# Nanobody mutants against a PilZ domain-containing protein

The target was a PilZ domain-containing protein from Gammaproteobacteria.

Target sequence: MNASAPSPRQGILLLKIKDVNSLYISYMPFLKNGGLFAPTAQRYNLGDEVALLVTLIDESERLSVAGKVVWITPVGAQGNRTAGVGIQFNESSESEAARQRIEGLLAGSLTSERPTQTM

Starting nanobody: QVQLVESGGGLVQPGGSLRLSCAASGFTFSTYTTGWFRQDPGKEREFVAALARHHGMTAYADSVKGRFTISRDNAKNTLYLQMNNPKPEDTAVYYCARGRLFGSFDTGSGYDYWGQGTQVTVSS

Here is the predicted structure of the unmutated complex.
């Protein structure tokens, strides 16, 4: 990054997901094209475009996926909610690949016998 | 033994308010996407509102936006639908539901457990 990035419409957001439970918490399959919740104190507006760089749990493998901010939990939100943004994936081959990879990891680890925070 | 039990239905005047409750056993609401659907006799169930697990993102059918609010109380393991300014077309049996692992918010096929329903009637 050479110059200060334009404000929120061109952000790159790094998301490290350390385990299957964190992936489950972050994954937003209920959104069209899928999505991820990224914890951050950085300020965004709804509709801002974001590139997510995601490091997945089992390796230093990264997924790169573009999306837009559709949900914001602000710093200091009531309850014990983590501040951050929900990013809806754009329709793309990268998004389909990301969804398949994420769902494969979750299905392999969270199916009915593992009560990972889902019980 | 996942169970969902709706309550709080009844007769309400247009412009009044009513709050539906859904008590869960066998699972914790905060770790599942959950929602409310409604059904008229002879029609398919219609999406009303959903609440995402953990982060609390909400979604609403266009017909209820601004009038209905979905929420949950984690201490009581109870999902709510606050119905403000109900209209006669809101008359239906209301169901709460638990989302499938990868289910969409707004389709019934995205949900794997359903309550028995509670009747809401909005009088003229």
């Amino acid at each position: 990054m050479n110059a200060s990035a334009p404000s929120p419409r061109q952000g790159i957001l790094l998301l490290k997901i350390k385990d299957v439970n964190s992936l489950y918490i972050s994954y937003m399959p209920f959104l069209k094209n899928g999505g991820l919740f990224a914890p951050t104190a950085q300020r965004y507006n709804l509709g801002d475009e974001v590139a997510l760089l995601v490091t997945l749990i089992d390796e230093s493998e990264r997924l790169s996926v573009a999306g837009k901010v559709v949900w914001i939990t602000p710093v200091g939100a009531q309850g014990n909610r983590t501040a951050g943004v929900g990013i809806q994936f754009n329709e793309s081959s990268e998004s389909e690949a990301a969804r398949q990879r994420i769902e494969g990891l979750l299905a392999g680890s969270l199916t009915s016998e593992r009560p990972t925070q889902t019980m | 033994q996942v169970q969902l039990v709706e309550s709080g239905g009844g007769l309400v005047q247009p412009g009044g308010s009513l709050r539906l409750s859904c008590a869960a056993s066998g699972f914790t609401f905060s770790t599942y996407t959950t929602g409310w659907f409604r059904q008229d006799p002879g029609k398919e169930r219609e999406f009303v509102a959903a609440l995402a697990r953990h982060h609390g993102m909400t979604a609403y059918a266009d017909s209820v936006k601004g009038r209905f609010t979905i929420s949950r109380d984690n201490a009581k393991n109870t999902l709510y639908l606050q119905m403000n300014n109900p209209k006669p077309e809101d008359t239906a049996v209301y169901y709460c539901a638990r989302g499938r692992l990868f289910g969409s918010f707004d389709t019934g096929s995205g949900y794997d457990y359903w309550g028995q329903g509670t009747q809401v009637t909005v009088s003229s």

However plausible, the structures and binding effects described here were all computed, not measured.

## The binder's loops around target Tyr24 and Phe30

After Thr31→Tyr in the binder's CDR1, the predicted affinity was about the same as that of the parent, here the starting nanobody. Thr31 had made a backbone hydrogen bond to target Tyr24. Tyrosine kept that bond and also packed against Tyr24, but the added contact brought no clear benefit, and the mutation was not kept.

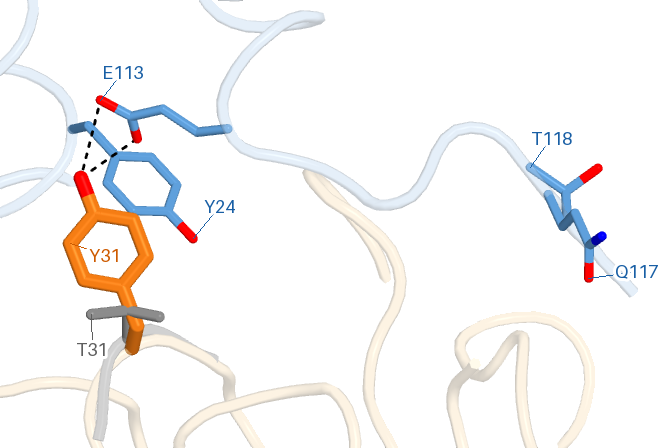
Binder Thr31→Tyr, with the old side chain in gray, the new one in orange, and target Tyr24, Glu113, Gln117 and Thr118 in blue. The close-ups each come from a single predicted structure, whose polar contacts are dashed; a bond that most other predictions lack is treated as absent in the text.

By prediction, His55→Gly/Phe105→Ile made binding far weaker. In the parent, CDR2 His55 hydrogen-bonded to the backbone of target Ile25 and lay against target Phe37, while CDR3 Phe105 met target Phe30. The mutant could not be placed reliably on the target. Removing both rings probably cost aromatic packing, though their separate contributions were not resolved.

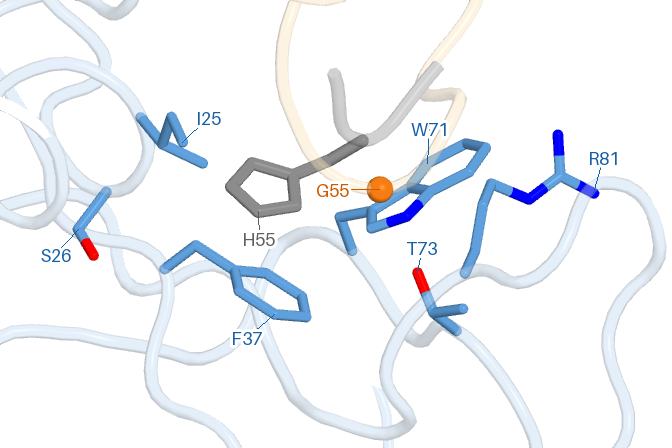
Binder His55→Gly, shown with target Ile25, Phe37 and Trp71.

Once Ala52→Val was made, the modelled interaction was severely undermined. The methyl group of binder Ala52 had rested on target Phe30, and with valine no convincing complex emerged. Since both side chains are nonpolar, the likely problem was size: there seemed to be little room for a branched residue beside that ring.

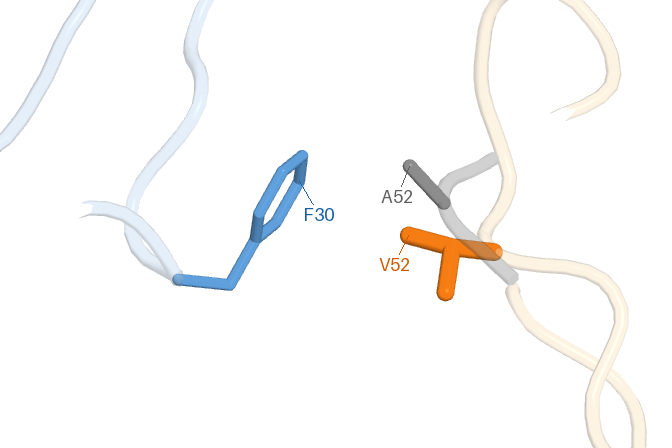
Binder Ala52→Val beside target Phe30.

Carrying Phe102→Tyr/Phe105→Gly, the binder was predicted to bind much less readily. Its Phe102 had sat among target Tyr27, Pro29, Glu103 and Leu106, and its Phe105 on target Phe30. The mutant's position was uncertain. Burying a new hydroxyl at 102 could have been costly, as could removing the side chain at 105.

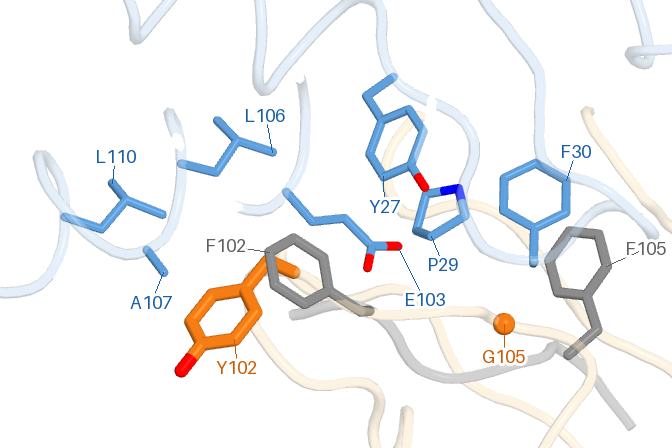
Binder Phe102→Tyr/Phe105→Gly with target Tyr27, Pro29, Phe30, Glu103 and Leu106.

The computation for Gly103→Arg gave far weaker binding. Binder Gly103 had only grazed target Pro29 and Phe30, so lost contacts hardly explained why the mutant had no dependable binding mode. Arginine may have been too bulky, or CDR3 may have needed a backbone conformation that glycine adopts more easily.

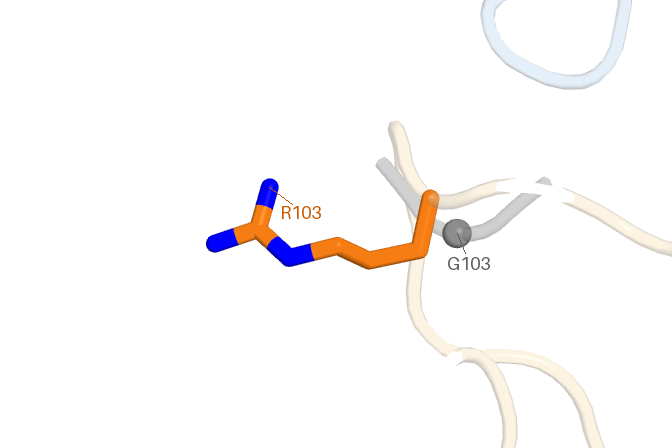
Binder Gly103→Arg laid onto the parent's pose, with no target residue near enough to draw.

With Arg53→Ser/Leu101→Lys, recognition of the target was expected to deteriorate sharply. Binder Arg53 had hydrogen-bonded to the backbone of target Tyr24 and Tyr27 and leaned on Tyr24, while binder Leu101 touched target Tyr24 and Leu110. No trustworthy complex was obtained. Serine was probably too short to replace the arginine, and lysine put a charge by a hydrophobic surface, but neither was tested alone.

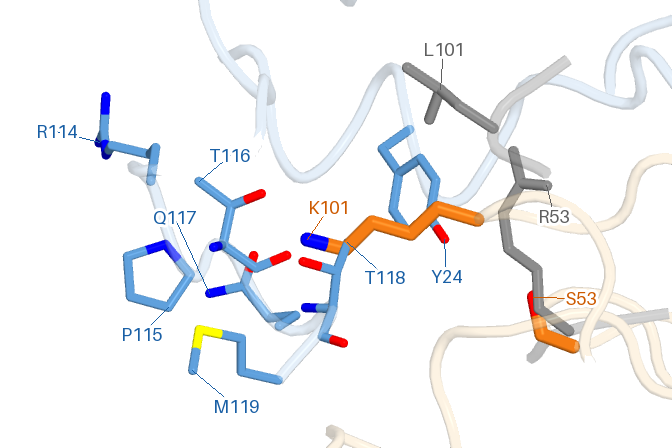
Binder Arg53→Ser/Leu101→Lys laid onto the parent's pose, with target Tyr24 and Arg114 through Met119.

## CDR2 and its neighbours along target Tyr24 to Phe30

After Thr31→Asp/His54→Gly/Gly56→Asp/Ser104→Glu, the predicted affinity was far lower. In the parent, Thr31 bonded through its backbone to target Tyr24 and His54 packed against target Ile25. Binder Gly56 and Ser104 brushed target Trp71 and Phe30, respectively. The mutant had no well-defined placement, perhaps because it lost the histidine ring, or because carboxylates are costly to strip of water against such a nonpolar surface.

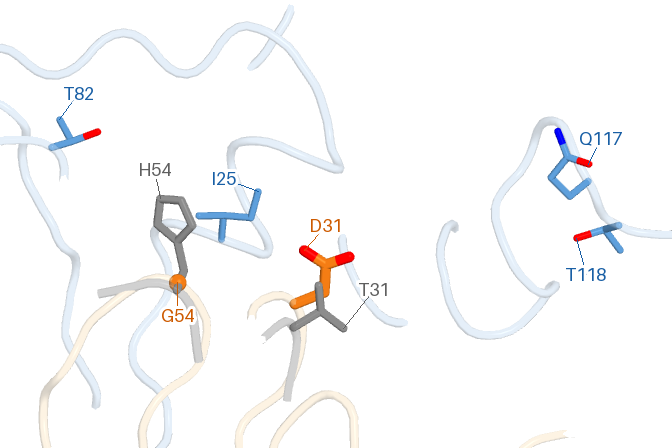
Binder Thr31→Asp and His54→Gly with target Ile25, Thr82, Gln117 and Thr118.

In the prediction, His55→Glu/Ser104→Gly made binding much weaker. Glutamate replaced the binder ring that had bonded to the backbone of target Ile25 and rested on target Phe37, and the mutant's orientation was left unresolved. A carboxylate cannot donate a hydrogen bond as histidine can, which offered one explanation. Binder Ser104 had made only slight contact with target Phe30, although glycine there might have loosened CDR3.

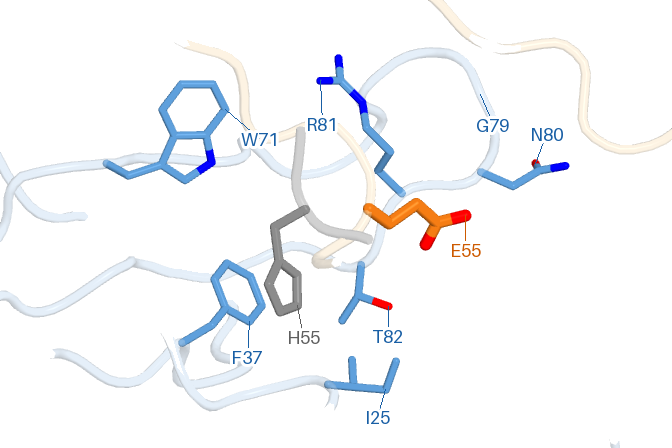
Binder His55→Glu with target Ile25, Phe37, Trp71 and Arg81.

Once Arg53→Ile was made, still on the starting nanobody, the predicted interaction was strengthened. Position 53 gave up its hydrogen bonds to the backbone of target Tyr24 and Tyr27, and its packing moved from target Tyr24 to Phe30. Binder His54 gained a hydrogen bond to the backbone of target Ile25, and binder Phe105 reached target Leu31, while binder Thr31 and Leu101 lost their hold on Tyr24. Nonpolar packing on Phe30, together with this resettling, apparently outweighed the lost bonds. This mutant became the parent.

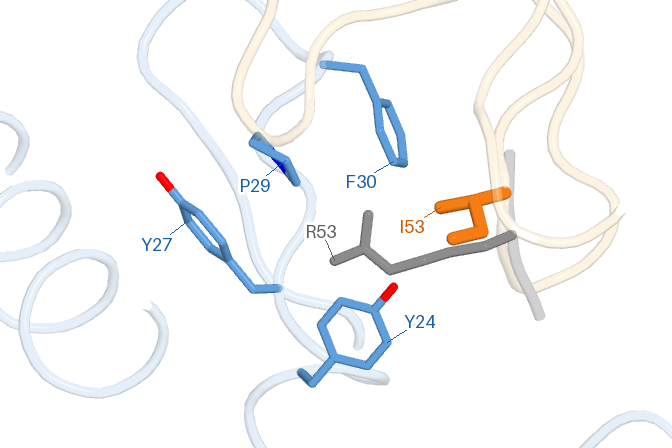
Binder Arg53→Ile with target Tyr24, Tyr27, Pro29 and Phe30.

Bearing His54→Ile/Gly56→Val, the binder was computed to engage the target far less readily than its new parent. Its His54 had packed against target Tyr24 and Ile25 and bonded to the Ile25 backbone, while its Gly56 skimmed target Trp71 and Arg81. The mutant yielded no credible pose. Isoleucine's side chain cannot form hydrogen bonds, a plausible cause, though valine may also have strained the loop.

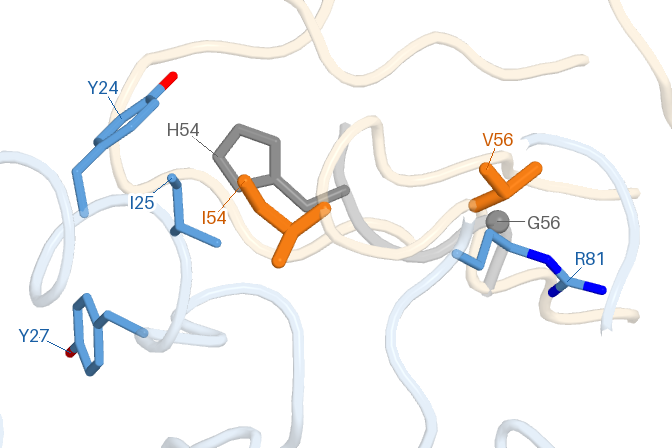
Binder His54→Ile/Gly56→Val with target Tyr24, Ile25, Tyr27 and Arg81.

## CDR3 and the edges of the interface

Much weaker binding was also what the parent's contacts had to be weighed against in that case; attention then moved to other positions.

The computation for Tyr32→Trp/Gly56→Asn/Leu101→Phe/Phe102→Ala returned much weaker binding. In the parent, Tyr32 had no persistent target contact, Gly56 lightly touched target Trp71 and Arg81, and Leu101 lay on target Leu110 and Arg114. Alanine at 102 removed the ring nestled among target Tyr27, Pro29, Glu103 and Leu106. That loss was a natural suspect, but the mutant could not be positioned with confidence and the other mutations may have contributed.

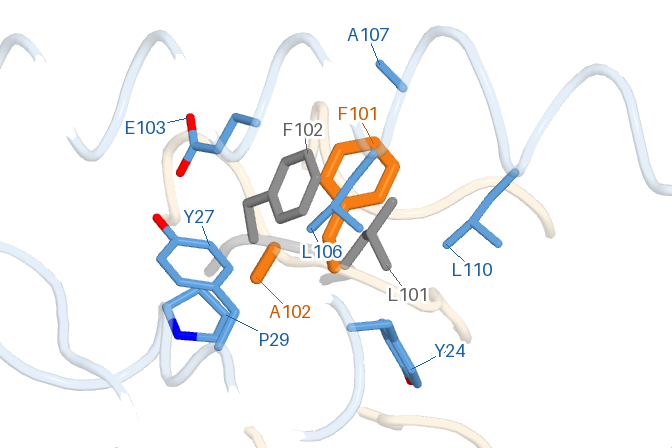
Binder Leu101→Phe and Phe102→Ala with target Tyr27, Pro29, Glu103, Leu106 and Leu110.

With Gly108→Val, recognition was expected to continue essentially unaltered. Neither residue at this binder position made lasting contact with the target, consistent with a site outside the interface. The parent kept its glycine.

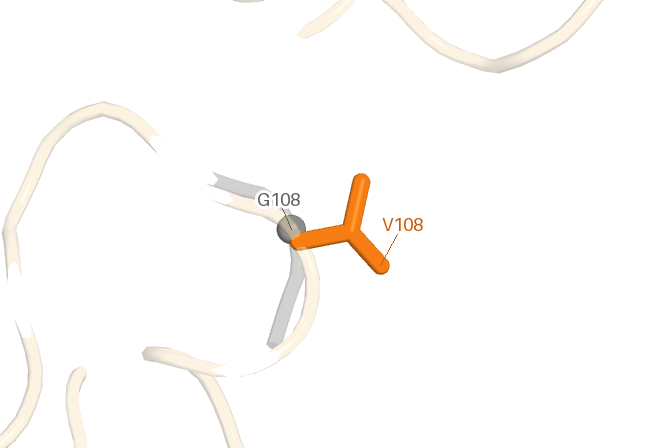
Binder Gly108→Val, with no target residue close enough to be shown.

## Around target Phe30, Leu31, Trp71 and Arg81

After Phe29→Ile/Gly56→Ser/Met57→Phe/Ser104→Val, the predicted affinity was higher. Binder Ser56 packed against target Arg81, which glycine had scarcely reached. Binder Phe57 kept methionine's contacts with target Leu31 and Trp71 and added Phe30. Binder Val104 turned serine's glancing contacts into packing on target Leu31 and Lys32, while binder position 29 had no steady contact before or after. Fuller coverage of this surface probably helped, although no single mutation could be credited. All four were carried into the new parent.

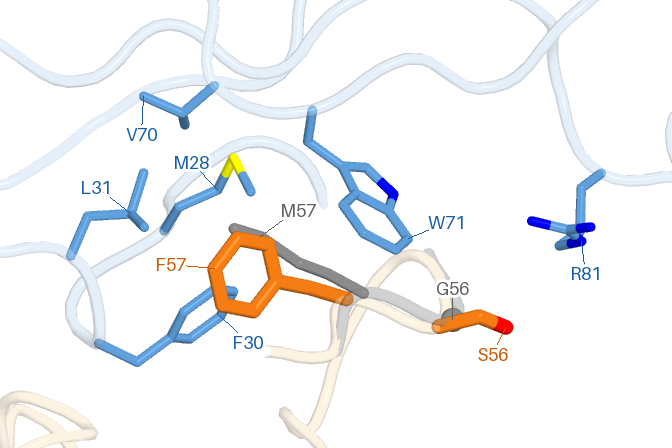
Binder Gly56→Ser and Met57→Phe with target Phe30, Leu31, Trp71 and Arg81.

As modelled, Thr31→Asp/Ile53→Trp/His54→Arg/Phe57→Met made binding far weaker. Binder His54 had packed against target Tyr24 and Ile25 and bonded to their backbones. Arginine hardly touched either, and neighbouring binder His55 lost its packing on Ile25. The other changes looked milder: Asp31 kept the backbone hydrogen bond to target Arg114 seen in this parent, Trp53 met target Tyr24 as well as Phe30, and Met57 touched the same residues as phenylalanine. The contacts therefore pointed to position 54, although the bulky tryptophan might have helped displace the loop.

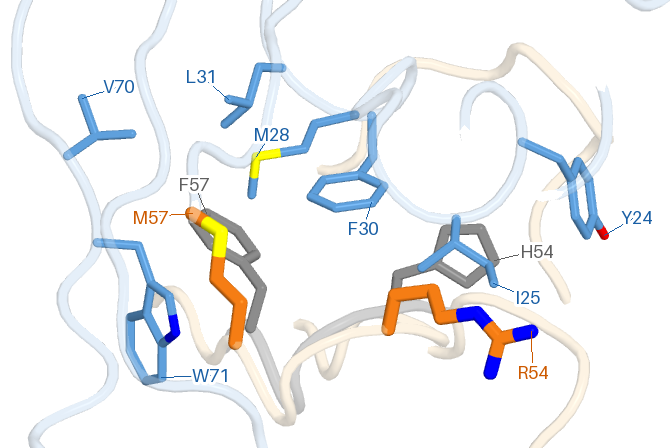
Binder His54→Arg and Phe57→Met with target Tyr24, Ile25, Phe30, Leu31 and Trp71.

Once Thr58→Ala/Val104→Glu was made, the computed interaction was badly undermined. Binder position 58 stayed in marginal contact with target Trp71. At binder position 104, valine's packing on target Leu31 and Lys32 gave way to faint contacts with Phe30, Lys32 and Asn33, and no salt bridge to the lysine appeared. Binder Ile53 shifted from target Phe30 to Tyr24, and binder His55 lost its packing on target Ile25. New contacts from binder Phe57 to target Met28 and from binder Leu101 to target Leu110 evidently did not compensate. Glutamate seemed the likelier cause, but was not isolated.

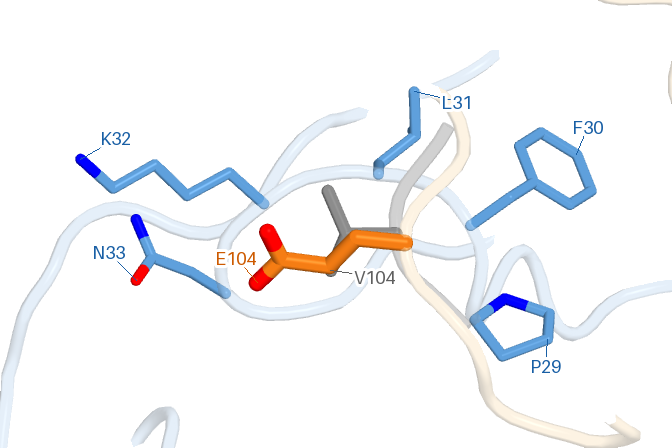
Binder Val104→Glu with target Pro29, Phe30, Leu31, Lys32 and Asn33.

Given Phe105→Arg, the binder was predicted to bind far less readily. Its Phe105 had packed against target Phe30 and Leu31 and shared a backbone-to-backbone hydrogen bond with Phe30. With arginine, no reliable arrangement was found. This single mutation suggested that the site needed a nonpolar ring, in agreement with the earlier mutants containing isoleucine or glycine there.

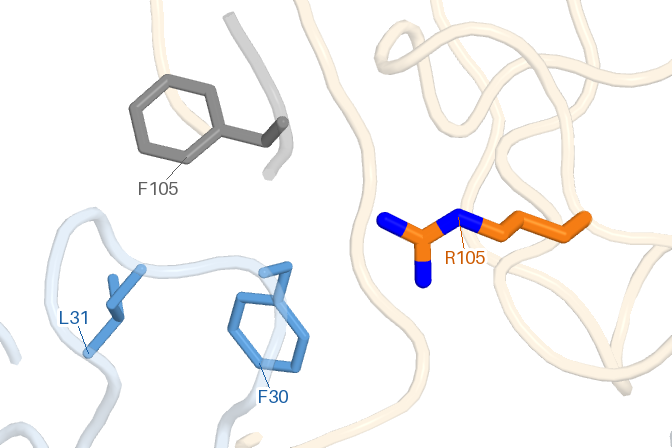
Binder Phe105→Arg laid onto the parent's pose, with target Phe30 and Leu31.

The computation for Ile53→Met/Ser56→Phe gave tighter binding. Binder Met53 retained isoleucine's contact with target Phe30 and extended to Tyr24 and Pro29, as suited a longer, flexible, nonpolar chain. Binder Phe56 rested on target Arg81 as serine had, possibly offering it a broader face. Either mutation or both could have produced the gain, and the pair was carried forward in the new parent.

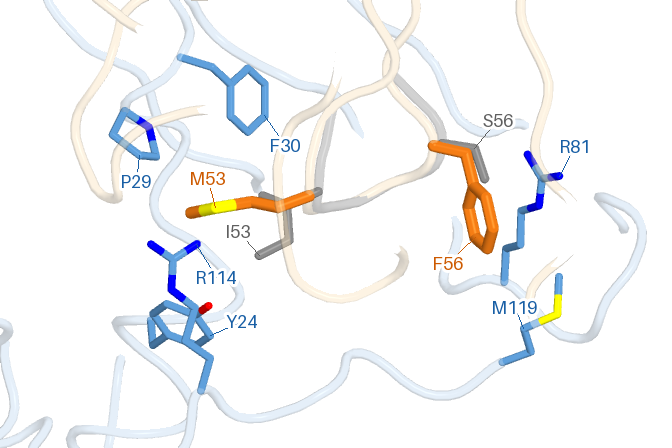
Binder Ile53→Met/Ser56→Phe with target Tyr24, Pro29, Phe30 and Arg81.

With Phe56→Leu, recognition was expected to remain much as in the parent. Leucine still packed against target Arg81, and binder Leu101 picked up a contact with target Leu110. An aromatic ring thus seemed unnecessary at position 56, but leucine offered no clear advantage and was not adopted.

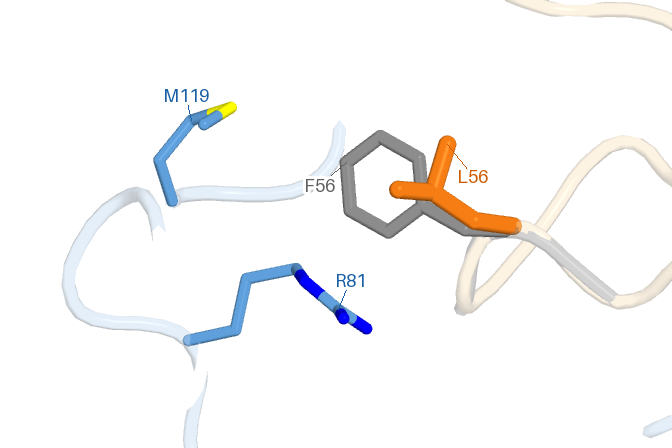
Binder Phe56→Leu with target Arg81 and Met119.

## The interface as a whole

The best design combined Phe29→Ile/Arg53→Met/Gly56→Phe/Met57→Phe/Ser104→Val. It was predicted to bind far better than the starting nanobody, and its interface was modelled with confidence.

Final sequence: QVQLVESGGGLVQPGGSLRLSCAASGFTISTYTTGWFRQDPGKEREFVAALAMHHFFTAYADSVKGRFTISRDNAKNTLYLQMNNPKPEDTAVYYCARGRLFGVFDTGSGYDYWGQGTQVTVSS

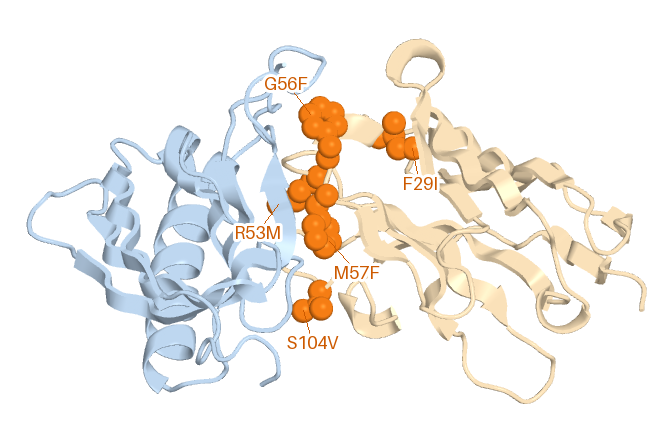
The whole final complex, with the target in pale blue, the binder in pale orange and the side chains that differ from the start as orange spheres.

The predictions favored a binder that surrounded target Phe30 with nonpolar side chains from CDR2 and CDR3: a small alanine at 52, methionine or isoleucine at 53, and phenylalanines at 57 and 105, with Phe57 also reaching target Leu31 and Trp71. Binder His54 and His55 combined ring packing with hydrogen bonds to the target backbone around Ile25, and binder Phe102 occupied the site formed by target Tyr27, Pro29, Glu103 and Leu106. Alongside these, the favored binder had glycine at 103, valine at 104 against target Lys32, and phenylalanine or leucine at 56 against target Arg81.

The clearest binder changes to avoid, each predicted to be very costly on its own, were valine at 52 and arginine at 103 or 105. With less certainty, because they came only in combinations, the predictions also disfavored replacing His54, His55 or Phe102, or bringing acidic side chains onto this largely hydrophobic face.